The target is antitermination protein Q from Alteromonas.

Target sequence: MKDVNQDTSETETLLNEWGKWARMGLGLNIGRGDSNNVYFINDDMALLIDRLVAELKRDRPLLASIVVMYYRSDYNYPMLANALKIGETKARSLHKSAICWIDGALVGFTLEVNIA

Starting minibinder: MSEKARRYVDKLVEILRELNANFRAGAPDSIAVEIGERALEIVREAIADADDPDVIEILEDLEANIEDLGGETTFPSLMHFVKKAIKAIKKAQ

Predicted starting complex, target first:
Amino acid sequence: MKDVNQDTSETETLLNEWGKWARMGLGLNIGRGDSNNVYFINDDMALLIDRLVAELKRDRPLLASIVVMYYRSDYNYPMLANALKIGETKARSLHKSAICWIDGALVGFTLEVNIA
Amino acid sequence: MSEKARRYVDKLVEILRELNANFRAGAPDSIAVEIGERALEIVREAIADADDPDVIEILEDLEANIEDLGGETTFPSLMHFVKKAIKAIKKAQ
Repeated sequence: MKDVNQDTSETETLLNEWGKWARMGLGLNIGRGDSNNVYFINDDMALLIDRLVAELKRDRPLLASIVVMYYRSDYNYPMLANALKIGETKARSLHKSAICWIDGALVGFTLEVNIA
Repeated sequence: MSEKARRYVDKLVEILRELNANFRAGAPDSIAVEIGERALEIVREAIADADDPDVIEILEDLEANIEDLGGETTFPSLMHFVKKAIKAIKKAQ
């Protein structure tokens, strides 16, 4: 892999936005106009990401845990390594694998919605 | 986009649709491995046919990624790399 971060940047943006959306709870419609806290994900897309994370949990529960901890709970790699009892290098690798899985799974739900 | 590059993109899009259909149907990972093997044949033929060095590099990257997945291929992981290649070819043209 030559440049994984550039290959998945749109999906990482969605996951960051999904994390913000999840932390503020479902159904929050207001207070998202501040540029520093604006997210580009509407409720339908956020629920899609939530469903994909649930699907990932059924097949690859460790990857799903990394997604939730990294994007919803703002864990960094040392915190992931500690919580999951794995090395930081493995945490980075699994994080990349999880992003790729979500990115690929989004194909059937149209990527044009990701650009707003 | 050149006619050759359009043909490669069309074949890759067809692979991507097949992968997605099987993924949504709940097909076993062994089917993803089989599609990956077929995709490798298509990619290798495209590398041999291509004239544009940027397109060749993109296809060689896809070939390497499919080979790296091997027996651990899942539908989403393969879809990720196939989609990445389609976008890259379109951008290079």

Every structure and outcome here was predicted by computer, not measured in a lab.

The first step was N20Q+P76V. The binder's Asn20, in helix 1, lay against target Gly108, and its Pro76, in helix 4, against target Trp101 and Ala105. Predicted affinity was far lower than the starting design's. No reliable complex emerged; perhaps one of these sites could not accommodate a differently shaped side chain.

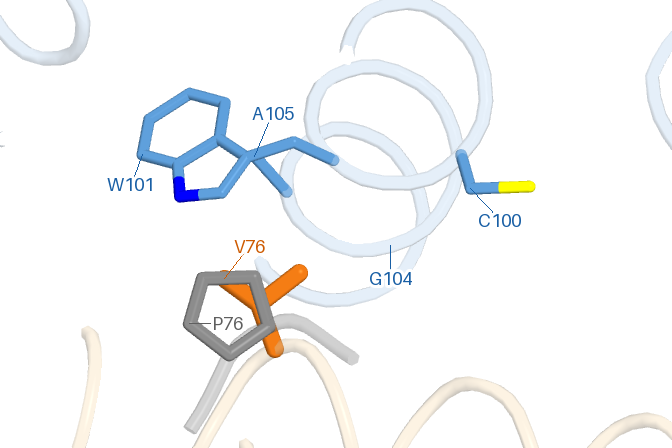
P76V beside target Trp101 and Ala105, with the old side chain gray, the new one orange and target residues blue. Each close-up shows one of several predicted models, with close polar atoms joined by dashes; only those that persist from model to model count as bonds in the text.

Next came D61Q+H80Q. Asp61, in helix 3, had no steady partner, while His80, in helix 4, touched target Cys100 and hydrogen-bonded to Asp103. The pair produced much looser predicted binding. The binder's placement became uncertain, with the loss of histidine the likelier cause.

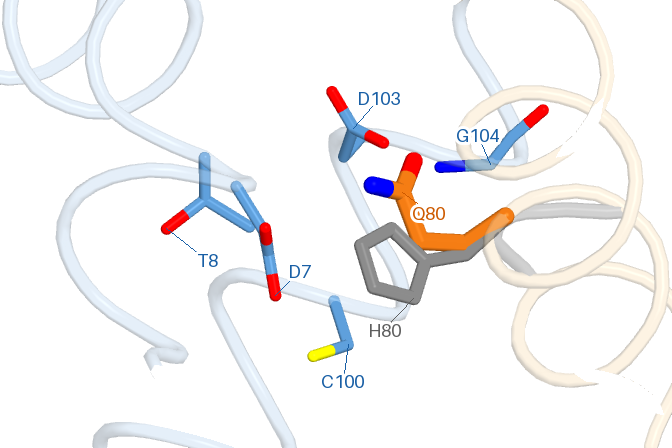
H80Q overlaid on the earlier pose, near target Cys100 and Asp103.

R24H+H80L replaced the same histidine along with Arg24, which rested on target Phe109 from helix 1. The prediction: a far worse binder, with no settled position. Leucine cannot hydrogen-bond to Asp103, though R24H may also have contributed.

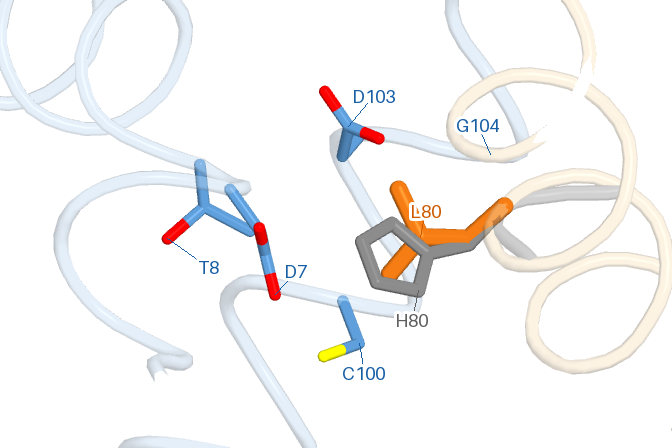
H80L overlaid on the earlier pose, by target Cys100, Asp103 and Gly104.

F23M+E57Q changed Phe23, which met target Ala105 from helix 1, and Glu57, a helix 3 residue with no regular contact. The variant was predicted to be a worse binder than the incumbent. It could not be placed reliably; flexible methionine may have been a poor substitute for a flat ring.

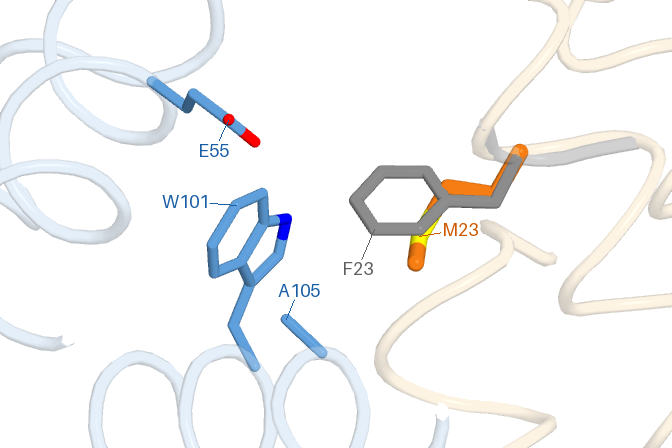
F23M overlaid on the earlier pose, near target Trp101 and Ala105.

S77L altered a helix 4 serine that had no lasting contact with the target. The consequence for complex formation was a large predicted gain, and this became the incumbent. Leu77 packed against target Cys100 and Trp101, suggesting that a longer side chain reached surface that serine could not. Binder Asp29 also ended up near target Asp59, a like charge.

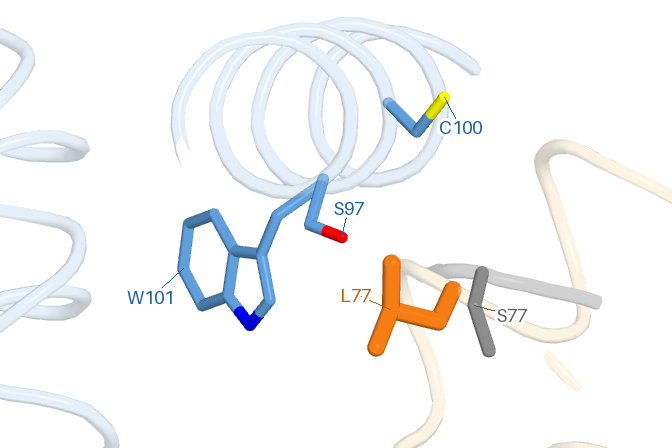
S77L with target Ser97, Cys100 and Trp101.

T74R+P76V changed loop residue Thr74, which grazed target Asp59, Arg60 and Trp101, and the proline on Trp101 and Ala105. The result was greatly weakened predicted binding. No dependable pose remained. Arginine might have been repelled by Arg60, but P76V was shared with the first step and could have been responsible.

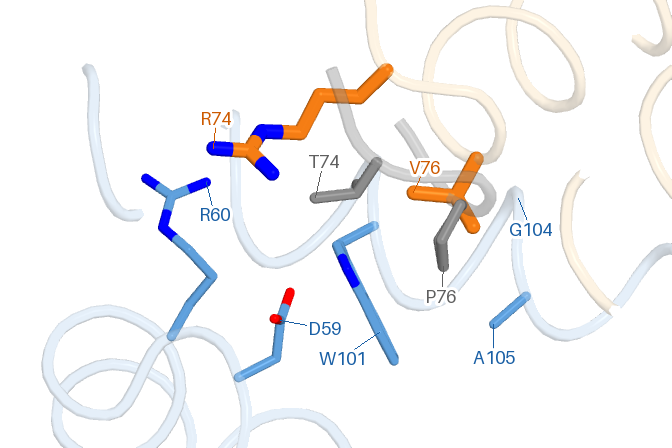
T74R+P76V with target Asp59, Arg60, Trp101 and Ala105.

F23L, on its own, removed the ring lying on target Ala105. Modelled affinity was lower than the incumbent's. Leu23 made no steady contact, presumably for lack of reach, and new packing of binder Met79 on target Val107 and binder His80 on target Asp103 did not compensate.

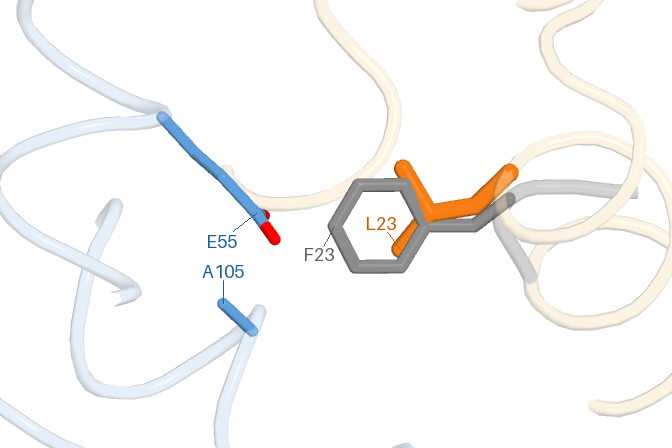
F23L with target Glu55 and Ala105.

L16W+D29N changed Leu16, which touched target Val107 from helix 1, and the helix 2 aspartate near target Asp59. Together they produced tighter predicted binding, and both were kept. The binder shifted, with Trp16 covering target Val107 and Gly108 and Asn29 hydrogen-bonding to Asp59. Binder Phe23 also reached target Phe109. Either added packing or relief of charge repulsion could have helped.

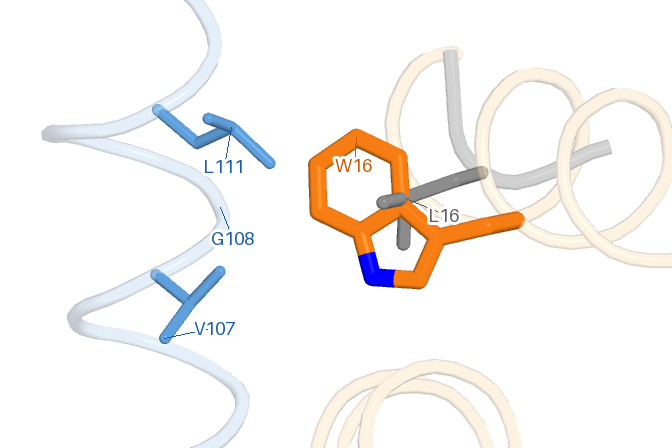
L16W with target Val107, Gly108 and Leu111.

W16L then took the tryptophan back off target Val107 and Gly108. The prediction: about the same binding, so the incumbent retained Trp16. In a shifted pose, Leu16 touched target Val107 and Val113. Since Asn29 was still present, D29N probably accounted for the preceding gain.

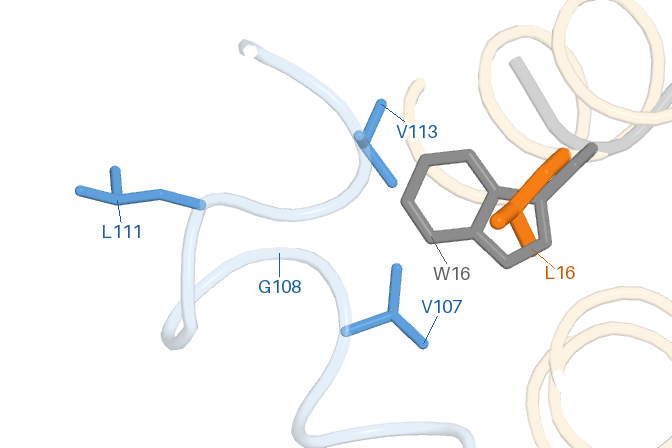
W16L with target Val107, Gly108 and Val113.

H80L was now tried alone, replacing the histidine that packed against target Cys100 and Asp103 and hydrogen-bonded to the latter. This variant was modelled as a far worse binder than the incumbent. It had no trustworthy pose, suggesting that hydrophobic bulk could not stand in for histidine's polar ring.

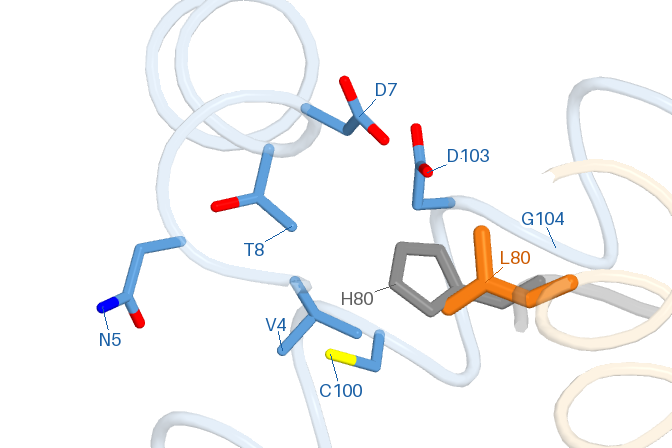
H80L with target Asp7, Cys100 and Asp103.

N29D+D61V changed the asparagine bonded to target Asp59 and the still unpartnered Asp61. The effect on complex formation was a large predicted loss. Asp29 again faced a like charge, and binder Thr74 came away from target Asp59 and Arg60. Val61 made no steady contact, so repulsion seemed the main cause, although valine could also have disfavored helix 3.

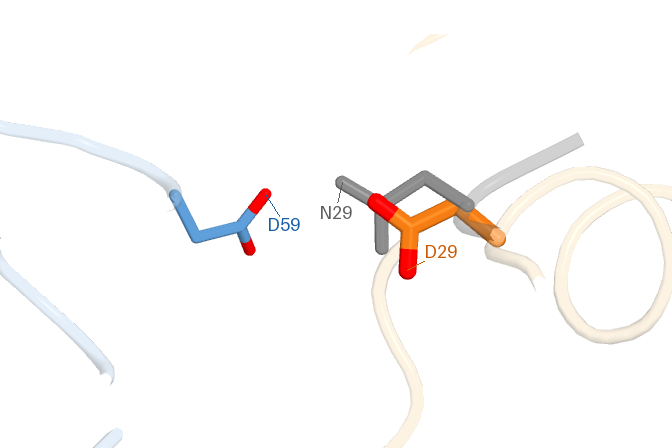
N29D with target Asp59.

N65D+H80K paired a change at Asn65, a helix 3 residue without a regular partner, with another replacement of the histidine on target Cys100 and Asp103. The consequence was sharply weakened binding in the model. No clear docking position appeared, hinting that a positive charge near Asp103 was not enough.

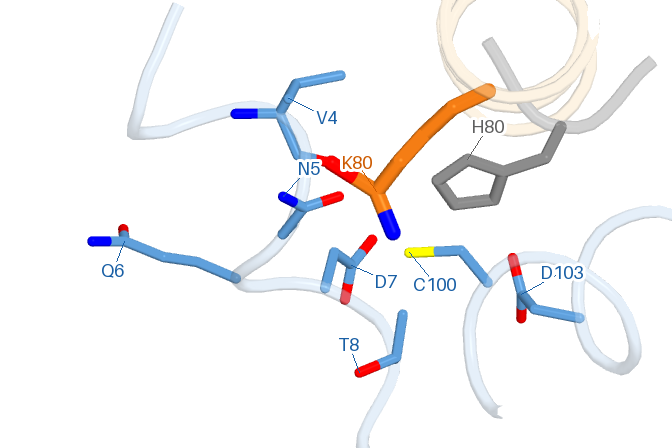
H80K with target Asp7, Cys100 and Asp103.

H80K+K84D replaced that histidine along with Lys84, which brushed target Val4, Asn5 and Asp7 from helix 4. Expected affinity fell far below the incumbent's. The complex was again poorly defined. Losing His80 may have sufficed, and aspartate added negative charge near an already acidic patch.

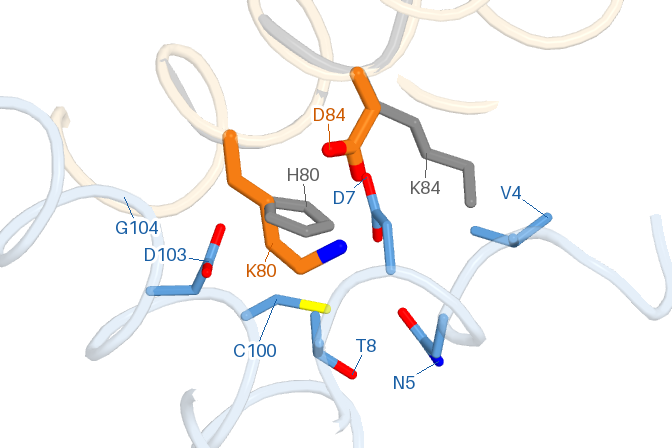
H80K+K84D overlaid on the earlier pose, near target Asp7, Cys100 and Asp103.

F23G+P76Q removed the ring on target Ala105 and Phe109 and the proline on Trp101 and Ala105. This produced much looser computed binding. Gln76 kept proline's partners, but Gly23 had none, and binder Asn20 and Arg24 let go of target Gly108 and Phe109, respectively. That pattern suggested helix 1 had lost an anchor, though neither change was isolated.

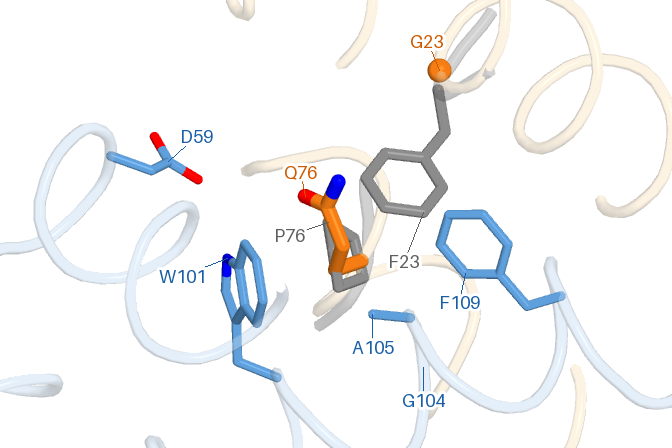
F23G+P76Q with target Trp101, Ala105 and Phe109.

H80G+K84F changed the histidine on target Cys100 and Asp103 and the lysine skimming the target's N-terminal segment. The prediction: a much poorer binder, lacking a defined pose. Glycine leaves no side chain to make contacts and tends to destabilize helices, either of which could have mattered.

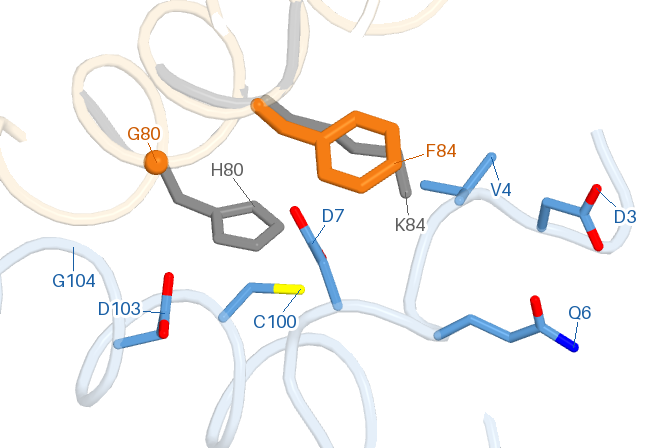
H80G+K84F overlaid on the earlier pose, near target Asp7, Cys100 and Asp103.

R24F+K84E replaced the arginine on target Phe109 and the same lightly engaged lysine. The variant was predicted to bind less well than the incumbent. Phe24 met target Gly108 and Phe109, but binder Asn20 lost its packing and backbone hydrogen bond at Gly108, and Glu84 sat near target Asp103. Both the lost bond and the like charges were plausible costs.

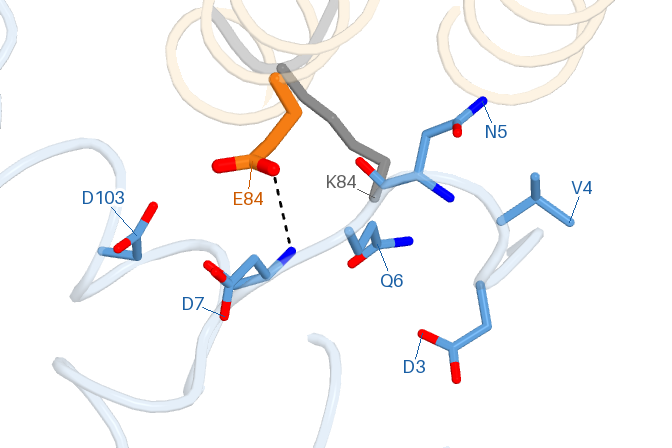
K84E with target Asp7 and Asp103.

W16L+K83Y changed the tryptophan on target Val107 and Gly108, plus helix 4's Lys83, which touched Val107 and formed a salt bridge with target Asp103. The outcome for complex formation was a predicted gain, and both changes were carried forward. The binder shifted, bringing Tyr83 against target Val107 and Asn114, Leu16 and Asn20 against target Leu111, and Arg17 against target Ile115. W16L alone had been neutral, so tyrosine probably drove the gain, perhaps by extending packing along the target's C-terminal end.

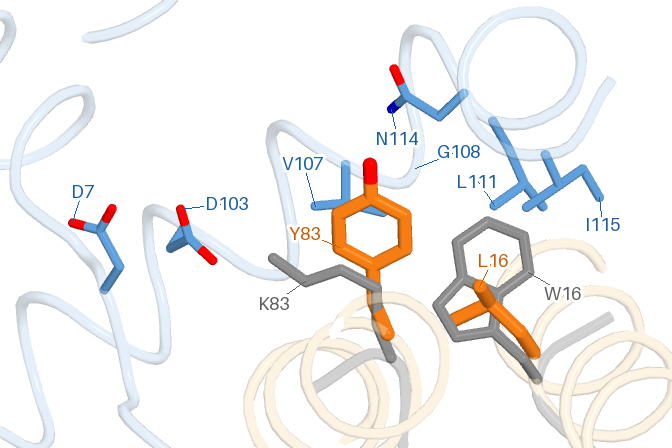
W16L+K83Y with target Val107, Leu111 and Asn114.

E57N+T74I altered the unpartnered Glu57 and the loop threonine lying on target Asp59 and Arg60. The result was weakened predicted binding. Ile74 kept only Arg60, and binder Asn29 lost its hydrogen bond to Asp59. A larger, nonpolar side chain may have suited this charged patch poorly.

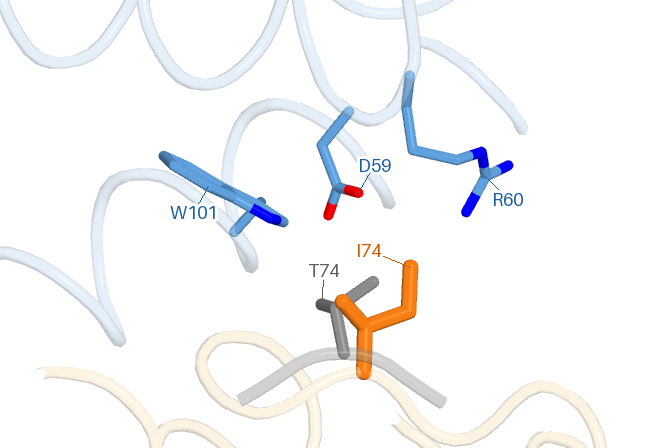
T74I with target Asp59, Arg60 and Trp101.

E72Q+L77Q changed loop residue Glu72, whose backbone hydrogen-bonded to target Arg60, and the leucine on target Cys100 and Trp101. Predicted affinity was about the same, so the incumbent stayed. Gln72 preserved the backbone bond, and Gln77 still touched Trp101, suggesting that reach mattered more at position 77 than strict hydrophobicity.

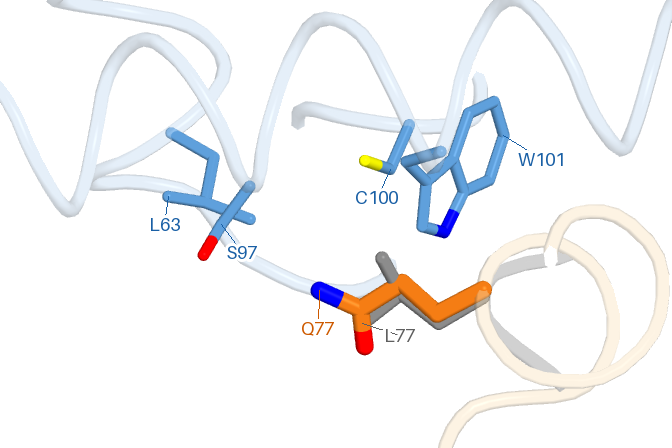
L77Q with target Cys100 and Trp101.

The best design overall carried D29N+S77L+K83Y and was predicted to bind far better than the starting one.

Final sequence: MSEKARRYVDKLVEILRELNANFRAGAPNSIAVEIGERALEIVREAIADADDPDVIEILEDLEANIEDLGGETTFPLLMHFVYKAIKAIKKAQ

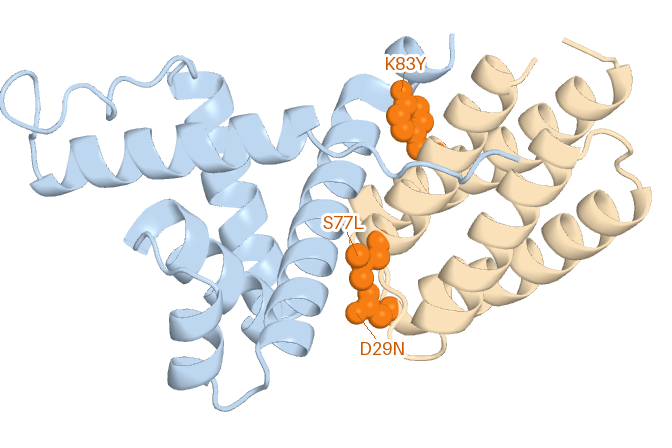
The final complex, with the target pale blue, the binder pale orange and the side chains of D29N+S77L+K83Y as orange spheres.

Taken together, the predictions favored a binder whose helices 1 and 4 covered the target's helical surface from Cys100 to Ile115. On helix 4, they favored His80 against target Cys100 and Asp103, a side chain at 77 long enough to reach target Trp101, and tyrosine at 83 against target Val107 and Asn114. Pro76 looked worth retaining, although it was never changed alone. On helix 1, phenylalanine was preferred at 23, while position 16 accepted leucine or tryptophan. Near target Asp59 and Arg60, the neutral, polar Asn29 and Thr74 fared best.

The predictions argued most strongly against replacing binder His80, since every variant lacking it did far worse. They also disfavored removing the ring at 23 and, on evidence from paired changes, putting an acidic side chain at binder position 29 or 84, close to the target's own aspartates.